The target is a bacterial thioesterase superfamily protein.

Target sequence: MKPTHHLDPTLRVKTRPNDANKSGDIFGGWLMSQIDIAGAIAAARRSKGPVVTRSVKELNFLQPLFIYDIASFYTEVIQVGNTSMTVKVEVYAERYKEGETEFDEIKVSDAILVYVAVSKPGEKRLIPKS

Starting binder: GIVRTVKTDKVEIEVTEDLRIEVRPRSDDMSEFFEVVRLLAGVDIKFKNGNLIADVDEELLERILEAVQ

The predicted pose of the binder on its target:
Amino acid sequence: MKPTHHLDPTLRVKTRPNDANKSGDIFGGWLMSQIDIAGAIAAARRSKGPVVTRSVKELNFLQPLFIYDIASFYTEVIQVGNTSMTVKVEVYAERYKEGETEFDEIKVSDAILVYVAVSKPGEKRLIPKS
Amino acid sequence: GIVRTVKTDKVEIEVTEDLRIEVRPRSDDMSEFFEVVRLLAGVDIKFKNGNLIADVDEELLERILEAVQ
């Protein structure tokens, strides 16, 4: 049973053997880097330009992500300041069982990150009104 | 104990004798910090209070230090 998401994920990635340890668990470093990429995409779209990561307010690893899972990253911009954006990221694993047409969807992580709109490195940019 | 410290404008990396690293952001631009996170994609990490902790081997350590210098 998959969660009820009426929007596409910001990022969907098929995990690979190189991203996993010998037991088949995907490394936390990989997951954290993908979370940041997904959050940055959402912030870049909202602010219509380049962003940099300012801080990681929360990062929770809730369940393991396994090799060959499909990882889907859902984002929501939950706060917009003059140059900053707070983005919530939720990560779900699609894991197939009992056949090719059905999969379990497991929440594996969530995070809250802050991004800053920039015009170039070190130079903040005002975020356009939506 | 710590046997090596590397500082840039944006990150600080401390390395112990047993090849444990601790990576701290030094600015509110975390781009270099996340370059290190990407290089740690093949290891387990702990992330607490804004700091990243991981055990690495010498080859990976060299790659990390080259990437930030």
């Amino acid at each position: 049973m998959k969660p009820t998401h009426h929007l596409d994920p910001t990022l969907r990635v098929k995990t690979r053997p190189n991203d996993a340890n010998k037991s088949g668990d995907i490394f936390g470093g990989w997951l954290m880097s993908q979370i940041d990429i997904a959050g940055a995409i959402a912030a870049a779209r909202r602010s219509k330009g380049p962003v940099v990561t300012r801080s990681v307010k929360e990062l929770n690893f809730l369940q393991p992500l396994f090799i060959y899972d499909i990882a889907s990253f859902y984002t929501e911009v939950i706060q917009v300041g003059n140059t900053s954006m707070t983005v919530k990221v939720e990560v779900y694993a699609e894991r197939y069982k009992e056949g090719e047409t059905e999969f379990d969807e497991i929440k594996v992580s969530d995070a809250i990150l802050v991004y800053v709109a920039v015009s170039k490195p070190g130079e903040k940019r005002l975020i356009p009104k939506s | 104990g710590i046997v090596r410290t590397v500082k840039t404008d944006k990150v600080e990396i401390e390395v112990t004798e047993d090849l444990r690293i601790e990576v701290r952001p030094r600015s509110d631009d975390m781009s270099e910090f996340f370059e290190v996170v990407r290089l740690l994609a093949g290891v387990d990490i702990k992330f607490k209070n804004g700091n990243l902790i991981a055990d690495v081997d010498e080859e990976l350590l060299e790659r990390i230090l080259e990437a930030v210098q």

All the structures and outcomes here are model predictions, and none has been tested at the bench.

The first variant combines V37A, L40I and F47Q. The binder's helical Val37 rests against target Met32 and Ser33, its Leu40 grazes target Gly29 and Trp30, and its Phe47, on a strand, lies against target Met32, Val56 and Leu59. Predicted binding goes sharply downward, and the starting design remains the baseline. No reliable bound structure emerges. Shrinking one hydrophobic contact and making another polar could each do harm.

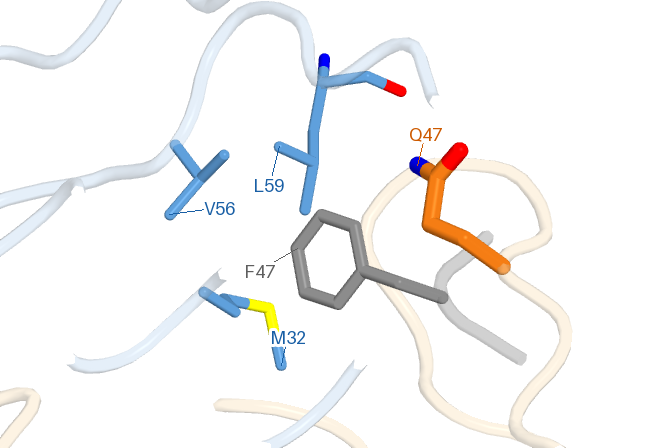
F47Q beside target Met32, Val56 and Leu59, with the old side chain gray, the new one orange and the target's residues blue. Each close-up shows one of several predicted models, with close polar atoms joined by dashes; some don't hold up in repeat predictions, and the text doesn't count them.

Next come R38K, I45E and F47M. Binder Arg38 just reaches target Ser33, while Ile45 covers the target's Gly28, Gly29 and Met32, next to the Phe47 patch. With these edits in place, the baseline is expected to be much the better binder. The variant cannot be placed with confidence. I suspect the carboxylate at 45, which would face a surface offering little to compensate its charge, but the edits cannot be separated.

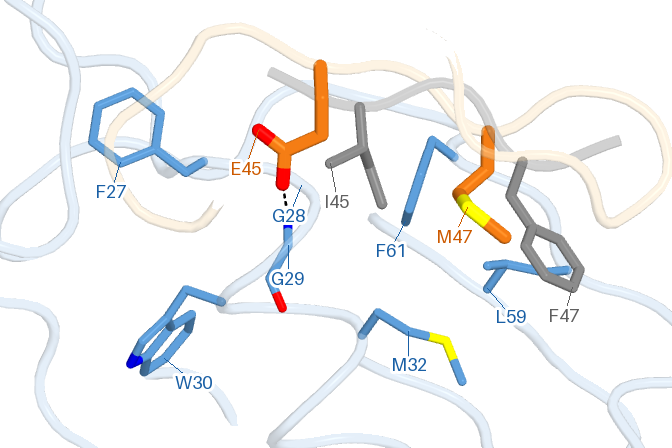
I45E and F47M near target Gly28, Gly29, Met32, Leu59 and Phe61.

V43E changes a binder loop residue that only brushes target Phe27, Gly28 and Gly29. Predicted affinity rises, and this variant becomes the baseline. Glu43 makes a main-chain hydrogen bond with target Gly29, and binder Ala41 gains one with target Trp30. Neither uses the carboxylate, so any help from glutamate is probably indirect, perhaps through how the loop settles.

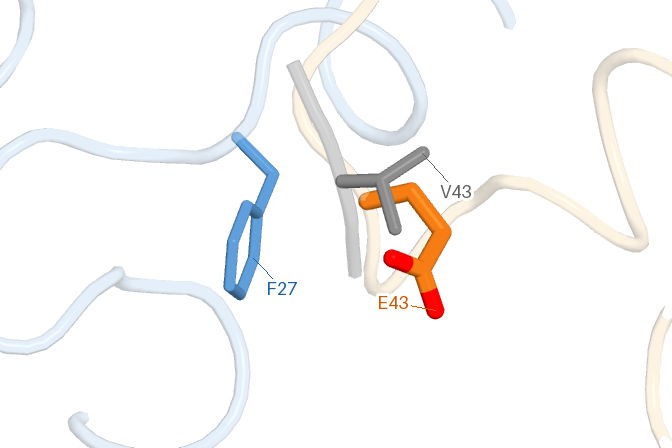
V43E beside target Phe27.

V37A, now on its own, trims the binder side chain that meets target Met32 and Ser33. The computed effect on binding is steeply downward, and valine stays. There is no dependable pose to inspect, but the valine's methyl groups probably fill space that alanine leaves empty. This edit could have been enough to sink the first variant.

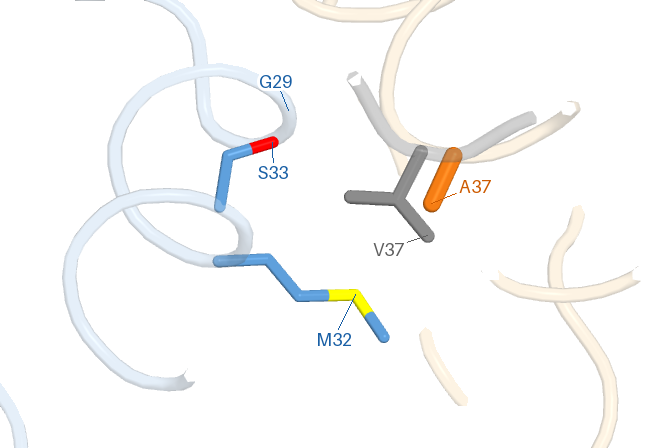
V37A with target Gly29, Met32 and Ser33.

A41W enlarges the binder alanine that sits against target Trp30 and bonds to its backbone. Here the baseline is predicted to bind far better, and it is kept. Trp41 retains the backbone bond, reaches target Ser33 and hydrogen-bonds to target Asp19, while binder Met30 loses touch with target Val56. The indole may shift the binder's seating, though the contacts hardly explain so large a loss.

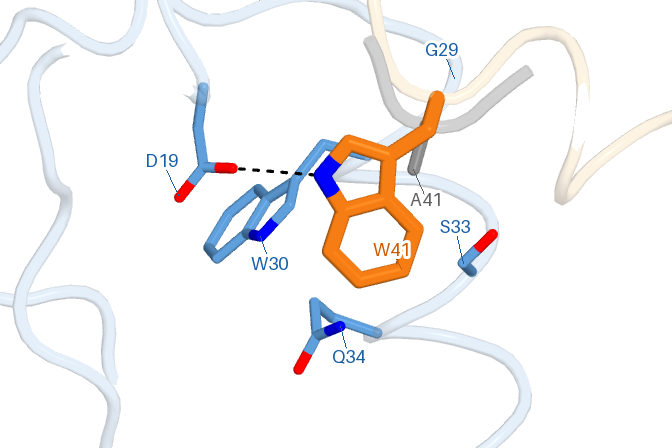
A41W among target Asp19, Gly29, Trp30, Ser33 and Gln34.

F33W alters a binder helix residue that, in this baseline, touches target Met32 only lightly. Modelled affinity falls a long way, so the edit is dropped. No convincing complex forms. Light contact need not mean spare room, and the larger ring may not fit between the helix and the target.

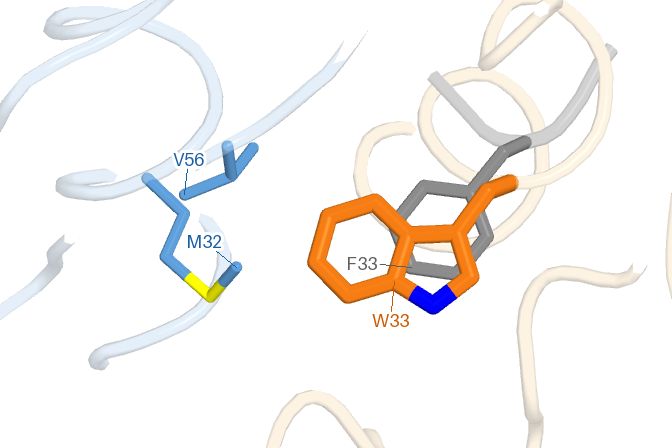
F33W near target Met32 and Val56.

The next variant carries M30A, F34M and R38Y. Binder Met30 lies along the target strand from Thr53 to Val56, with a backbone bond to Thr53. Binder Phe34 contacts target Met32, Asp36, Thr53 and Val56, and Arg38 skims target Ser33. Predicted binding moves upward, and all three edits enter the baseline.

Ala30 now pairs its backbone with both Thr53 and Arg54 of the target, and Met34 keeps to Asp36 and Thr53. Tyr38 rests on target Ser33 and hydrogen-bonds to Asp36, while binder Val37 trades its packing on Ser33 for a hydrogen bond through its backbone. Less bulk may let the binder approach the strand, with the tyrosine adding a polar anchor, but no edit can claim the gain alone.

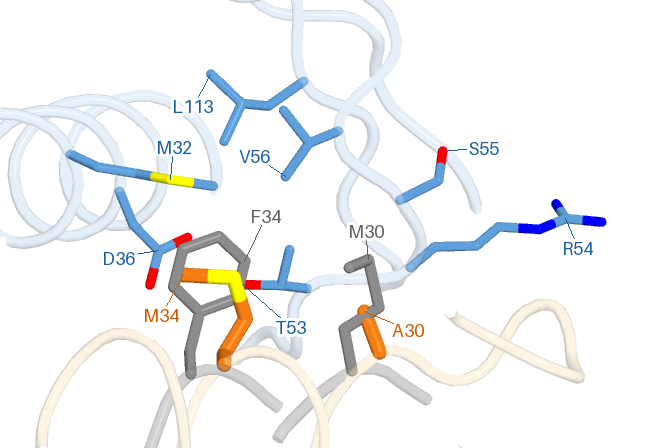
M30A and F34M against target Met32, Asp36 and the strand from Thr53 to Val56.

A30H replaces the binder alanine paired with target Thr53 and Arg54. With histidine there, the baseline is expected to be the better binder, and alanine is retained. His30 keeps the main-chain bond to Thr53 and still bonds to the Arg54 backbone, but no longer main chain to main chain. Its packing moves from Thr53 toward Ser55. A small residue seems to allow closer pairing with this strand.

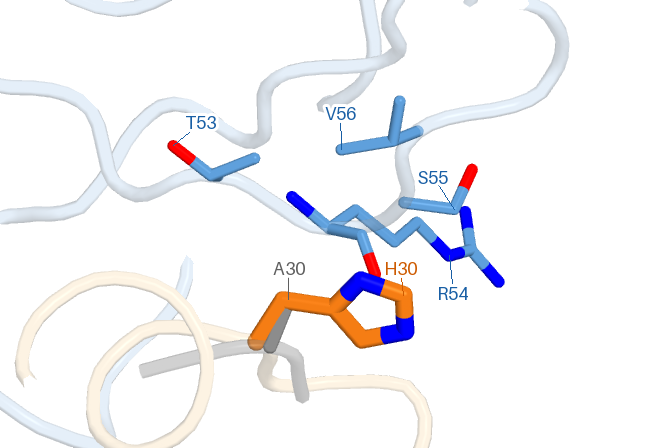
A30H along target Thr53, Arg54, Ser55 and Val56.

E14S, E32Q and G42Q follow. The binder's Glu14 and Glu32 have no persistent contact with the target, and its Gly42 barely reaches target Phe27. Computed affinity rises, making this the new baseline. Ser14 and Gln32 remain out of contact, whereas Gln42 lies against the Phe27 ring. That added packing is the visible explanation, although removing two negative charges could also matter.

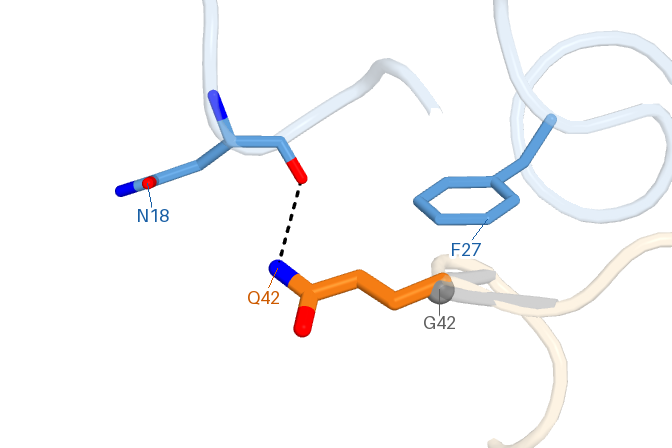
G42Q beside target Asn18 and Phe27.

Q42H, E43V and F47L change the binder's contact with target Phe27, the residue bonded to target Gly29, and the ring lying on target Met32, Val56 and Leu59. The predicted direction is strongly downward, and the baseline stands. His42 stays on Phe27 and bonds to the backbone of target Asn18. Val43 keeps the Gly29 bond, so that bond does not require glutamate. Leu47 falls short of Val56, and binder Phe33, which had settled against Met32, loses that contact. Thinner hydrophobic packing is a plausible cause.

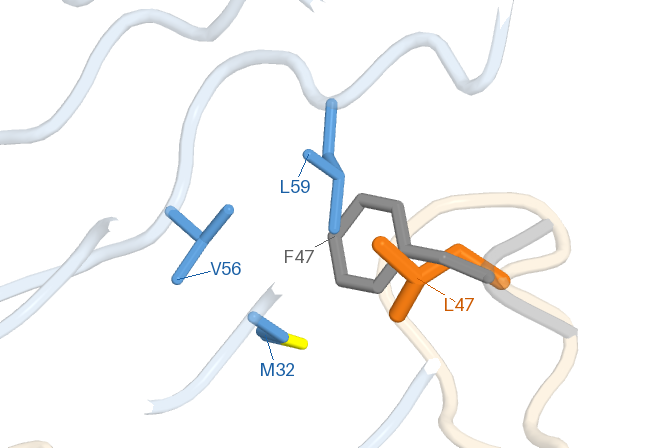
F47L with target Met32, Val56 and Leu59.

Q42F puts an aromatic ring in place of the binder glutamine resting on target Phe27. The baseline is again predicted to bind better, so glutamine remains. Phe42 also packs against Phe27, and the contacts leave the difference unexplained. A flexible side chain with a polar tip may suit a spot so near target Asn18 and Asp19.

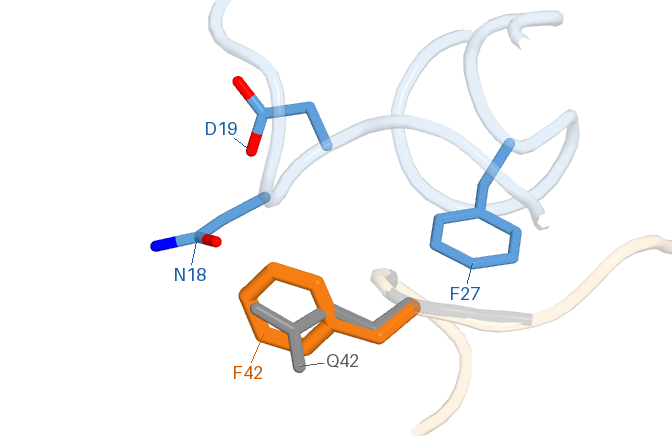
Q42F near target Asn18, Asp19 and Phe27.

Another variant brings together L40M, Q42T and L52A. Besides the Gln42 contact with target Phe27, these affect only glancing ones: binder Leu40 with target Gly29 and Trp30, and binder Leu52 with target Met32. Expected affinity drops substantially, and none is kept. Thr42 holds Phe27, Met40 grazes Gly29, and Ala52 loses contact. Binder Glu43 and Asp44 gain bonds to the target's Gly28 backbone, but Ala30 loses its packing on Thr53, Val37 its bond to Ser33, and Ile45 its packing on Gly28. Such scattered changes suggest that the leucines help support the binding face.

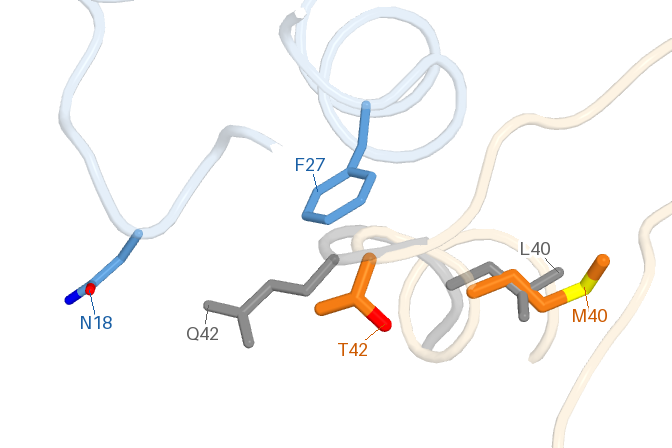
Q42T and L40M, with target Asn18 and Phe27.

D29N, A30M and E43Y involve binder Asp29, which brushes target Thr53 and Arg54, Ala30, which pairs with both, and Glu43, bonded to target Gly29. Modelled binding heads far downward, leaving the baseline unchanged. Asn29 remains marginal, and Tyr43 preserves the backbone bond. The restored Met30 loses the Arg54 main-chain bond and the packing on Thr53, and binder Phe33 comes off target Met32. This echoes the histidine result at 30, though the other edits may contribute.

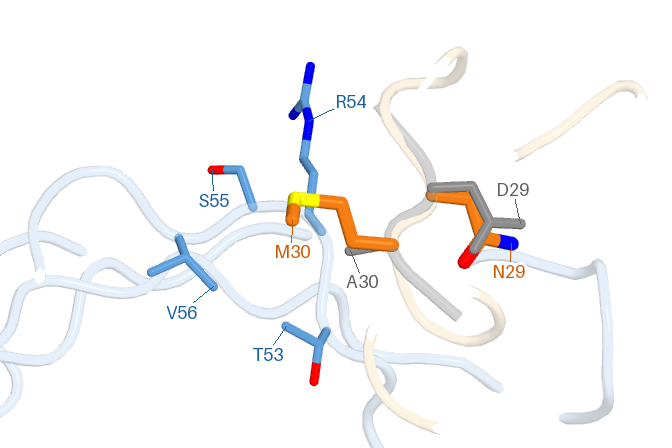
A30M and D29N along the target strand from Thr53 to Val56.

F33M, A41L and E43D replace the binder ring on target Met32 and the residues bonded to the backbone of target Trp30 and Gly29. The baseline is computed to be far the stronger binder and is retained. The variant finds no trustworthy pose. Losing the ring at 33 or crowding position 41 could be responsible, as both positions have already proved sensitive on their own.

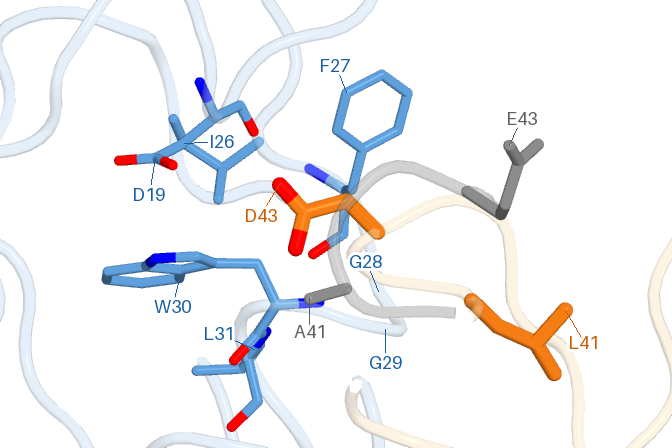
A41L and E43D, laid onto the earlier design's pose, near target Asp19 and the stretch from Ile26 to Leu31.

Then come E43A, F47I and L52I. Binder Glu43 bonds to target Gly29, Phe47 spans target Met32, Val56 and Leu59, and Leu52 skims Met32. Predicted affinity falls heavily, and the edits are discarded. Ala43 keeps the backbone bond and Ile52 now packs on Met32, but Ile47 reaches only Leu59. As with leucine, a shorter aliphatic side chain seems unable to cover the patch as phenylalanine does.

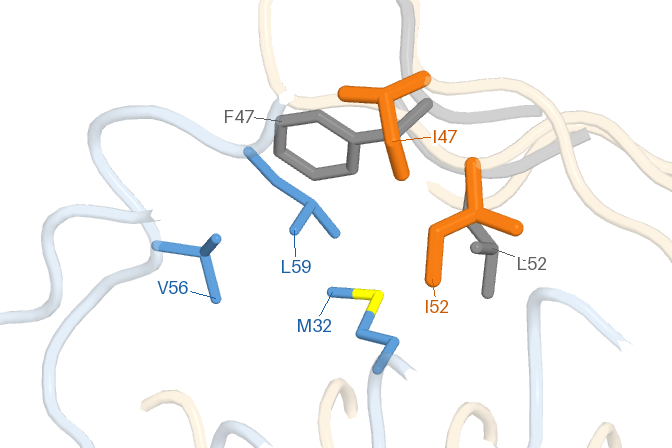
F47I and L52I with target Met32, Val56 and Leu59.

D28S, A41F and E43D change binder Asp28, which forms a salt bridge with target Arg54, along with the residues bonded to target Trp30 and Gly29. Binding is predicted to move well downward, so the baseline holds. Both backbone bonds survive, and binder Tyr38 adds packing on target Asp36 and Ile37. Ser28 still touches Arg54 but cannot pair with its charge. The lost salt bridge and the bulk at 41 are both reasonable suspects.

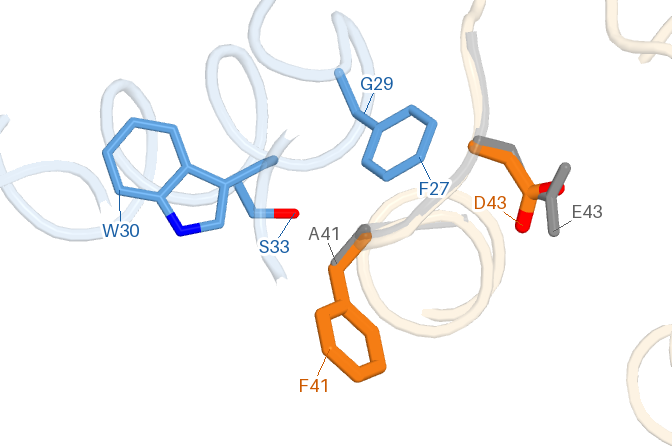
A41F and E43D near target Phe27, Gly29, Trp30 and Ser33.

F33G, L40F and Q42I act on binder Phe33, against target Met32, Leu40, grazing target Gly29 and Trp30, and Gln42, against target Phe27. The baseline is expected to outperform this variant by a wide margin, and it stays. No credible bound arrangement appears. Glycine removes the ring and tends to destabilize a helix, which makes it my leading suspect, though it is not tested alone.

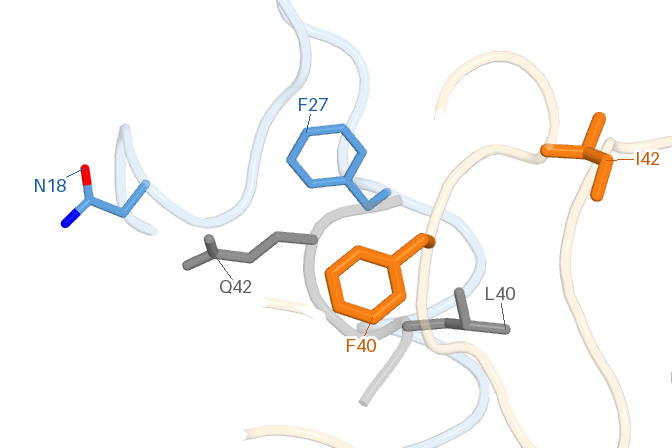
Q42I and L40F, laid onto the earlier design's pose, with target Asn18 and Phe27.

The best design overall carries E14S, M30A, E32Q, F34M, R38Y, G42Q and V43E. It is predicted to bind far better than the starting design, with a confidently modelled interface.

Final binder: GIVRTVKTDKVEISVTEDLRIEVRPRSDDASQFMEVVYLLAQEDIKFKNGNLIADVDEELLERILEAVQ

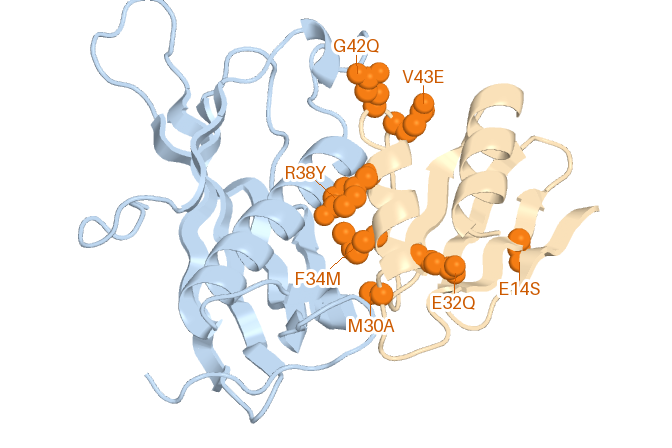
The whole final complex, with the target pale blue, the binder pale orange and the side chains that differ from the start as orange spheres.

The predictions favor a closely fitted hydrophobic center around target Met32. The binder supplies it with Phe33, Val37, Ile45 and Phe47, with Ile45 extending to target Gly28, Gly29 and Phe61, and Phe47 to Val56 and Leu59. Single edits argue against shrinking Val37 or enlarging Phe33. The case for keeping Ile45, Phe47 and the supporting Leu40 and Leu52 rests on combined edits.

On either side, the models favor backbone hydrogen bonds, with alanine at binder position 30 against target Thr53 and Arg54, and alanine at 41 against target Trp30. Every larger replacement for these alanines is in a variant predicted to bind less well. At 43, glutamate is preferred to valine, although the bond to target Gly29 forms with many side chains.

Around this center, the favored binder sets Met34 against target Asp36 and Thr53, and Gln42, in preference to phenylalanine, against target Phe27. Its polar partners are Asp28 for target Arg54, Tyr38 for target Asp36 and Asp44 for target Asn21, though none is tested in isolation. Avoid adding bulk merely to gain contacts, and avoid polar or charged side chains in the hydrophobic center.